The starting design is a 78-residue helical minibinder against a NADAR domain-containing protein from Pseudomonadota.

Target sequence: MLITDQPMECHGLDTPERVCFYEQDFYVLSNFSAFKVRWGPYTFDTSEHLYHWRRFFLAGGPICDRICDQIIRSTSAHEAFKLAQTNKSHQVEHWDDLKVDEMREILRLKASQHEYVRRKLLATDDRELVENSWRDDFWGWGPNRDGKNMLGKLWMELRAELRSSPVVVGA

Starting binder: SEEEVKRELLEAYDEITKNFDLTEKQKEYLLSHTKWLQKEEAGEMSVNEKKLYLLHVLYPFVSDEDFEKIKALIDEIM

Predicted structure:
Amino acid sequence: MLITDQPMECHGLDTPERVCFYEQDFYVLSNFSAFKVRWGPYTFDTSEHLYHWRRFFLAGGPICDRICDQIIRSTSAHEAFKLAQTNKSHQVEHWDDLKVDEMREILRLKASQHEYVRRKLLATDDRELVENSWRDDFWGWGPNRDGKNMLGKLWMELRAELRSSPVVVGA
Amino acid sequence: SEEEVKRELLEAYDEITKNFDLTEKQKEYLLSHTKWLQKEEAGEMSVNEKKLYLLHVLYPFVSDEDFEKIKALIDEIM
């Protein structure tokens, strides 16, 4: 597989008008960054863990309970993602209709629970926030830089909320 | 120590580029991140967080099989 030039074209693309947060100074905005997120009685190592856990938690039942247990115990966000993809057929029905609202709440929890995340988010000022993932064209830019960038959009929404109301939203 | 972690990061870079078939652009990219992890901006990251960061930036370039081999290699070095 030729995997050479596309990822390089997707990385290192910050400008005065745009933050690409897959990497480096604003990596805290990535779901893969190591900021624990509490949800109810549960603590997740990353927002990626929590996101994929919710796909099976909402479905319920003994099979999904075991999948949830594997996800929350996984040692990396990448492992959590792989477990979720392997078990995709067991996820809650109509997940595509739920996932944006679920992610919005997860980002609110992350920001409310971590002052550093709030500080870094606000430091982006008014710049466009882009998840420059070359593989994901819904949450990020995708391989052709024409993805929906829904993760970036949700972060920009939260940034605006924090500025207009400095009281922490969520939790 | 910080000095030891900086050496381990460069060792990881050397072993990854030696054992896996990356293009010159991919090697340059990985080196830039290895160096970024040595900077004070990354100083708050634990060793484990730095390992996970390296895997994160490599993920787009490598097969699932190579990713797992690289993870094992990084764990061995760092």
């Amino acid at each position: 597989m030729l995997i050479t030039d596309q990822p390089m074209e997707c990385h290192g693309l910050d400008t005065p008008e745009r933050v690409c947060f897959y990497e480096q100074d604003f990596y805290v905005l990535s779901n893969f960054s190591a900021f624990k997120v509490r949800w109810g009685p549960y603590t997740f190592d990353t927002s990626e863990h929590l996101y994929h856990w919710r796909r099976f938690f909402l479905a319920g039942g003994p099979i999904c309970d075991r999948i949830c247990d594997q996800i929350i115990r996984s040692t990396s966000a990448h492992e959590a993602f792989k477990l979720a993809q392997t078990n995709k057929s067991h996820q809650v029905e109509h997940w595509d209709d739920l996932k944006v609202d679920e992610m919005r709440e997860i980002l609110r929890l992350k920001a409310s629970q971590h002052e550093y995340v709030r500080r870094k988010l606000l430091a982006t000022d008014d710049r466009e926030l882009v998840e420059n993932s070359w593989r994901d064209d819904f949450w990020g830019w995708g391989p052709n830089r024409d993805g929906k960038n829904m993760l970036g959009k949700l972060w920009m929404e939260l940034r605006a909320e924090l500025r207009s109301s400095p009281v922490v939203v969520g939790a | 120590s910080e000095e030891e972690v900086k050496r381990e990061l460069l060792e990881a870079y050397d072993e990854i580029t030696k054992n896996f078939d990356l293009t010159e652009k991919q090697k340059e990219y990985l080196l830039s991140h290895t160096k970024w992890l040595q900077k004070e901006e990354a100083g708050e990251m634990s060793v484990n967080e730095k390992k996970l960061y390296l895997l994160h930036v490599l993920y787009p370039f490598v097969s699932d099989e190579d990713f797992e081999k690289i993870k094992a290699l990084i764990d061995e070095i760092m």

All structures and outcomes here are model predictions, and experiments might show something different.

Helices 2 and 3 form most of the binder's interface. On helix 2, Tyr29, His33 and Trp36 hydrogen-bond to the target loop running from Glu23 to Asp25. On helix 3, Tyr53 and His56 hydrogen-bond to the target's backbone and rest against its Tyr27, while binder Tyr59 lies against target His78 and Arg135. From helix 4, Phe67 meets the same histidine. Each mutant is compared with the parent, the best design up to that point.

## Mutant 1: E68K

E68K is disfavored by the calculation. Glu68, on binder helix 4, sits just within reach of target Lys82, so the swap would turn a possible attraction into repulsion between two lysines. That is a likely cause, though the mutant cannot be placed reliably on the target.

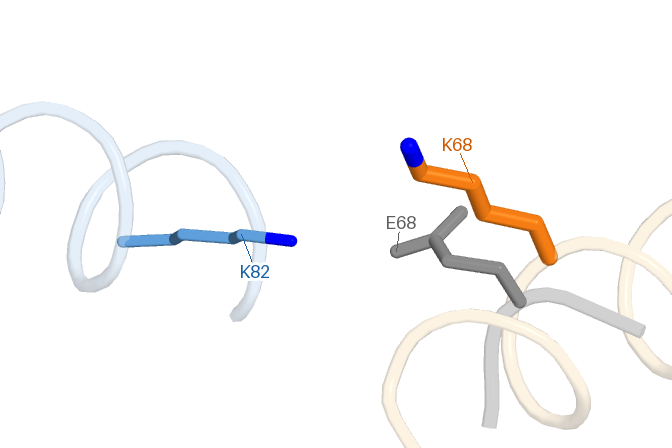
E68K beside target Lys82, with the old side chain in gray, the new one in orange and the target in blue. Each close-up shows one of several predicted models, with close polar atoms joined by dashes; only those that persist from model to model count as bonds in the text.

## Mutant 2: E49L

The calculation strongly disfavors E49L. In the parent, Glu49 on helix 3 rests against target Ala34. Leucine might seem a natural partner for alanine, but the mutant has no dependable binding arrangement, which suggests that the position needs charge or polarity.

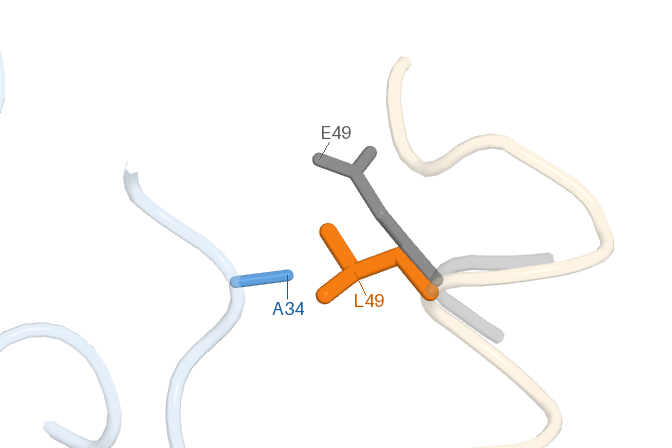
E49L next to target Ala34.

## Mutant 3: F67I

F67I is disfavored, and the starting design remains the parent. Binder Phe67 lays its ring against target His78, a contact that a smaller, branched isoleucine probably cannot reproduce. The mutant's placement is too uncertain to confirm this.

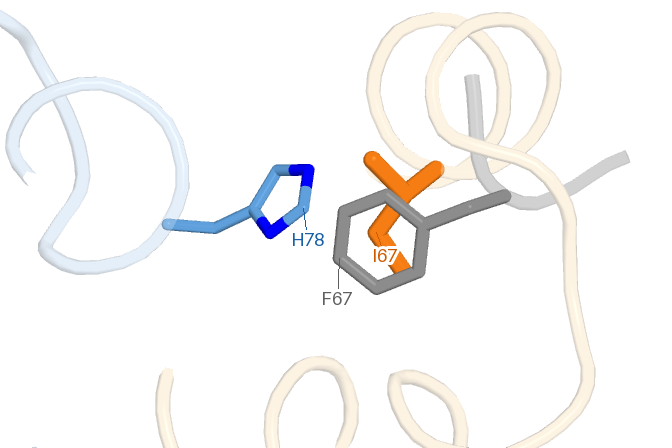
F67I with target His78.

## Mutant 4: E44Y

E44Y is strongly favored by the calculation and joins the parent. Glu44, in the binder loop before helix 3, makes no lasting contact, whereas tyrosine settles against target Val28, Phe35 and Tyr116. Covering this hydrophobic patch with a ring plausibly explains the gain. Nearby, binder Met45 now meets target Tyr27, although binder Glu41 also comes close to the like charge of target Asp25.

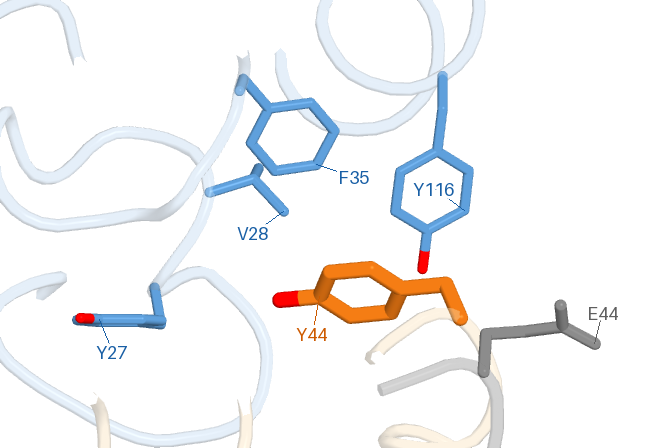
E44Y among target Tyr27, Val28, Phe35 and Tyr116.

## Mutant 5: F61Y

The calculation is essentially indifferent to F61Y, so phenylalanine stays. Phe61 on binder helix 3 touches target Pro7 and Met8 in the starting design but has no consistent partner in this parent. Tyrosine contacts target Pro7 and His11 and hydrogen-bonds to Glu9 and His11. Binder Ser32 also gains a hydrogen bond to target Gln24, and binder Glu41 a salt bridge to target Lys120. These polar contacts may only repay the cost of displacing water.

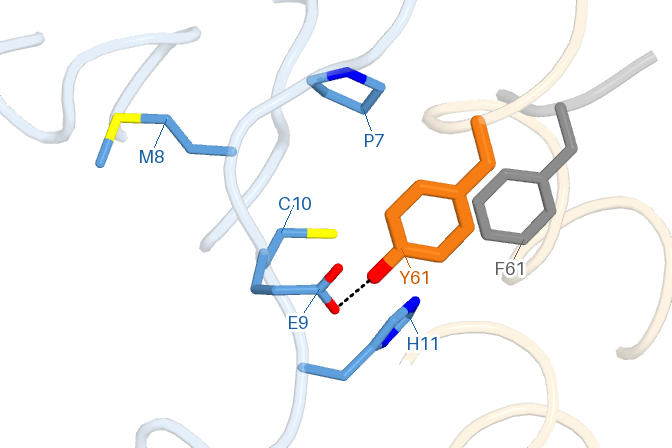
F61Y alongside the target stretch from Pro7 to His11.

## Mutant 6: S32T

S32T makes little difference and is not kept. Serine and threonine at this helix 2 position both just graze target Gln24, so the added methyl group appears to find nothing useful to cover.

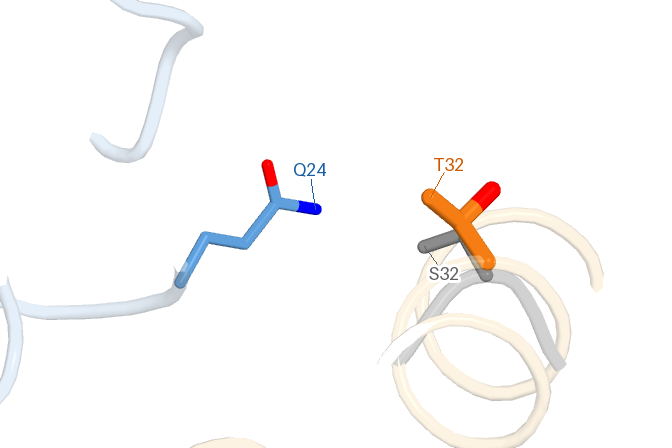
S32T near target Gln24.

## Mutant 7: E49D

The calculation favors E49D, which is carried forward. Aspartate keeps the negative charge on a shorter side chain, and its contact with target Ala34 becomes lighter. That does not explain the gain, though a less flexible acid may be easier to hold in place.

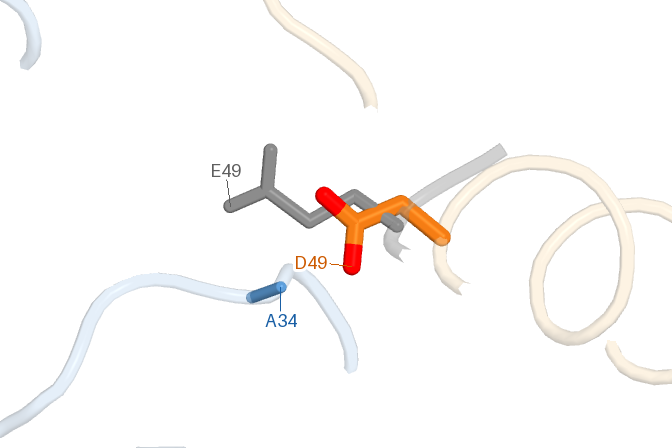
E49D beside target Ala34.

## Mutant 8: L55T

L55T is disfavored. Leu55 on binder helix 3 brushes target His78, and threonine loses even that, while binder Glu68 ends up near the like-charged target Glu79. Threonine is also a poorer helix former, so part of the cost may lie within the binder.

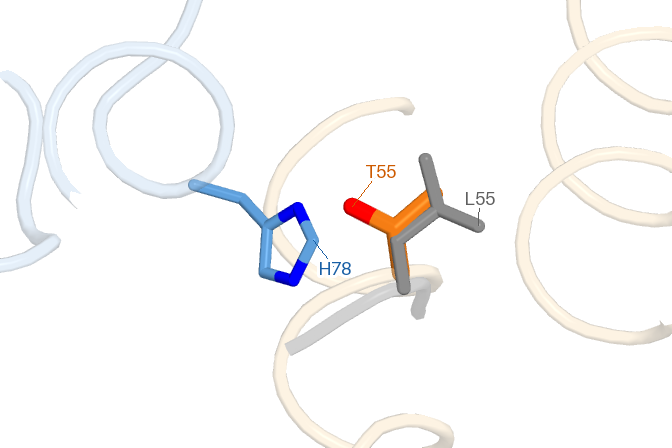
L55T near target His78.

## Mutant 9: L52V

The calculation disfavors L52V. Leu52 on binder helix 3 sits against target Ser76, while the shorter valine only skims Ser76 and His78. Binder Tyr59 also loses its contact with target His78, suggesting that leucine's reach supports the neighboring packing.

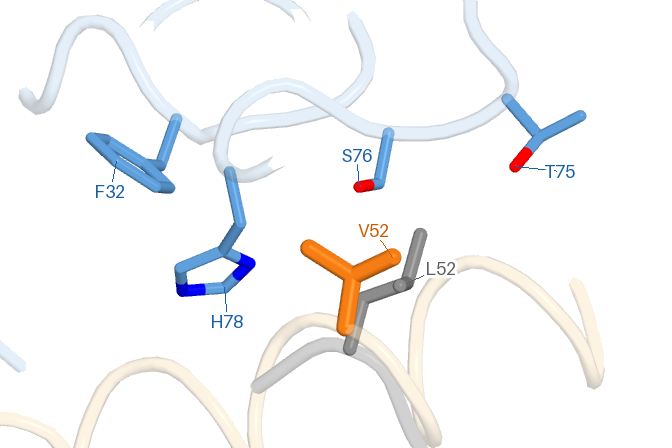
L52V with target Phe32, Thr75, Ser76 and His78.

## Mutant 10: L55K

L55K is heavily disfavored. Lysine gives up leucine's light touch on target His78. Binder His56 loses its hydrogen bonds with target Tyr22, and binder Glu68 its salt bridge with target Lys82, although binder Ser32 gains a hydrogen bond to target Gln24. With both polar replacements faring poorly, Leu55 probably helps position the residues around it.

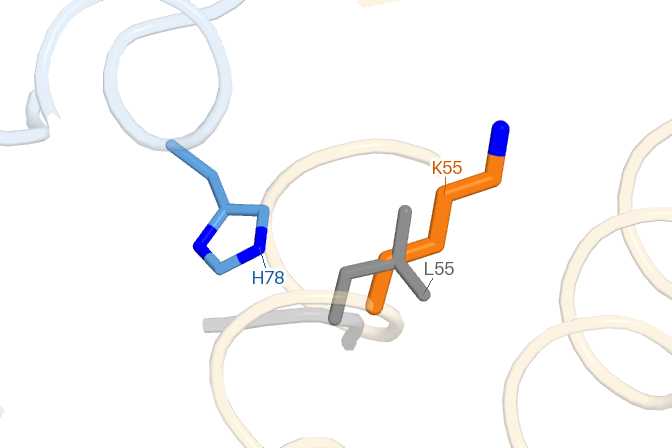
L55K beside target His78.

## Mutant 11: F67S

The calculation strongly disfavors F67S. The binder shifts on the target, and serine lies against target Pro62 instead of His78. Binder His33 loses its packing with target Glu23, and binder Tyr44 parts from target Val28 and Tyr116. Together with the isoleucine result, this suggests that the Phe67 ring helps orient the whole binder.

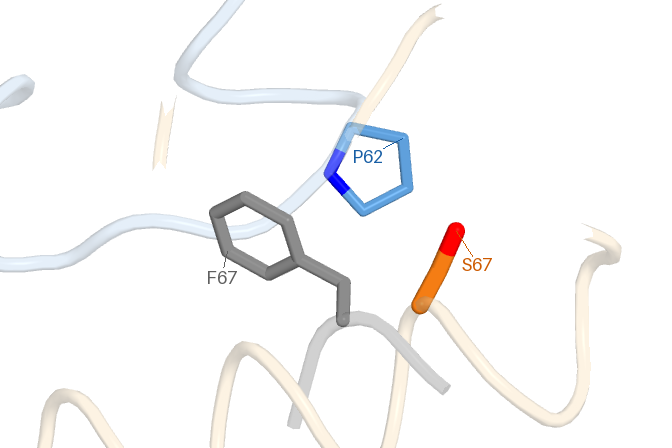
F67S and target Pro62, with the old binder laid onto the new pose.

## Mutant 12: D49T

D49T is disfavored by a wide margin. Binder Asp49 has only a glancing contact with target Ala34, yet with threonine no trustworthy complex emerges. The contacts do not account for this, but threonine and leucine both remove the acid, which points to a need for negative charge.

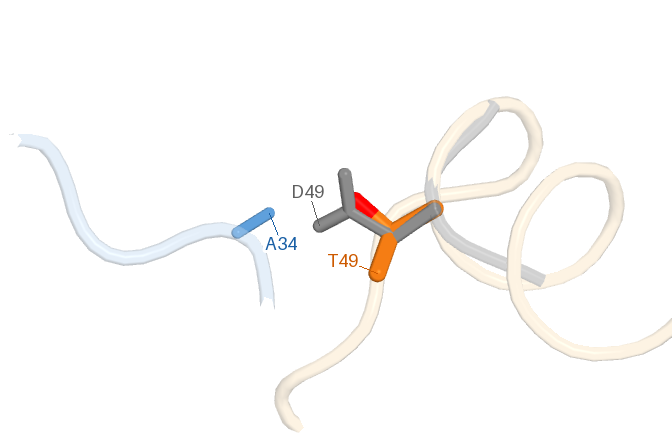
D49T next to target Ala34.

## Mutant 13: Y59W

Y59W is favored by the calculation, and this mutant becomes the parent. Tyr59 on binder helix 3 leans on target His78 and makes a backbone hydrogen bond to target Arg135. Tryptophan lacks that bond but fits against target Phe32, His78, Phe81 and Arg135. Its larger ring system seems to fill this largely aromatic site more completely.

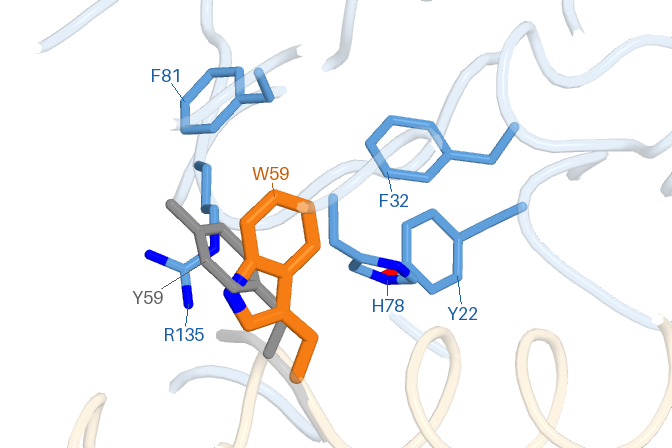
Y59W among target Tyr22, Phe32, His78, Phe81 and Arg135.

## Mutant 14: Y44F

The calculation disfavors Y44F, so tyrosine stays in the binder loop. Phenylalanine meets the same target residues, Val28, Phe35 and Tyr116, and binder Glu41 no longer crowds target Asp25. Neither observation explains the loss. The hydroxyl may simply suit a ring whose tip is exposed to water.

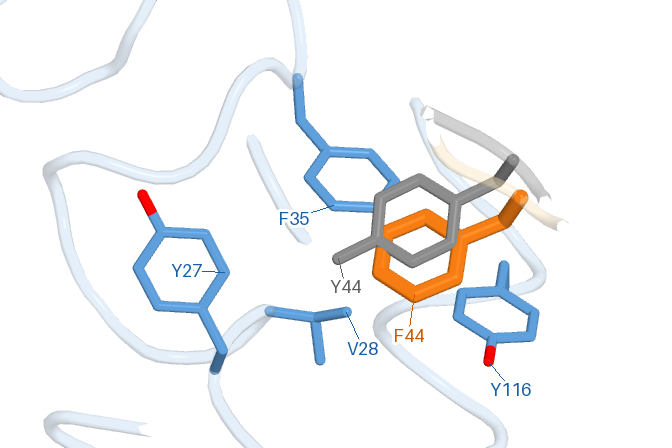
Y44F with target Tyr27, Val28, Phe35 and Tyr116.

## Mutant 15: Q26I

Q26I comes out about even with the parent and is not retained. Gln26 on binder helix 2 lies against target Met8, whereas isoleucine makes only faint contact with target Pro7. The added hydrophobic surface apparently goes unused.

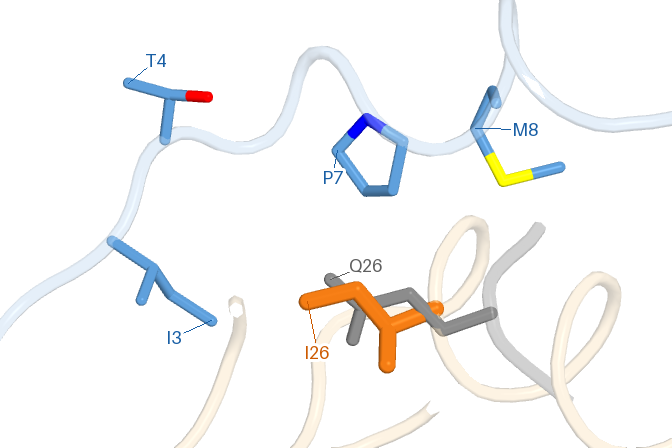
Q26I near target Ile3, Thr4, Pro7 and Met8.

## What the target wants

The best design of the series combines E44Y, E49D and Y59W. The calculation strongly favors it over the start, and its interface is predicted with confidence.

Final binder: SEEEVKRELLEAYDEITKNFDLTEKQKEYLLSHTKWLQKEEAGYMSVNDKKLYLLHVLWPFVSDEDFEKIKALIDEIM

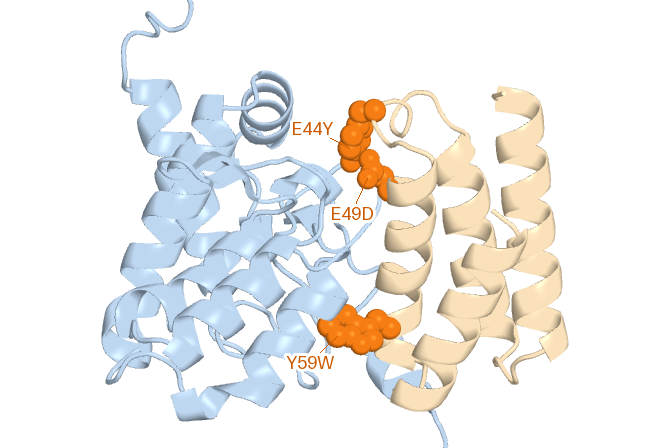
The final complex, with the target in pale blue, the binder in pale orange and the side chains that differ from the start as orange spheres.

The predictions favor aromatic side chains at three binder positions: tyrosine at 44 for target Val28, Phe35 and Tyr116, tryptophan at 59 for target Phe32, His78, Phe81 and Arg135, and phenylalanine at 67 for target His78. They also favor leucines at binder positions 52 and 55, an acid at 49, preferably aspartate, and glutamate at 68 opposite target Lys82. Binder Tyr29, His33, Trp36, Tyr53 and His56 supply the modelled hydrogen bonds to the target loop from Tyr22 to Asp25, though no swap tests them.

The swaps tried at binder positions 26, 32 and 61 change little. For predicted binding, the changes to avoid are removing the ring at 67, the acid at 49 or the hydroxyl at 44, shortening the side chain at 52, making 55 polar, and reversing the charge at 68.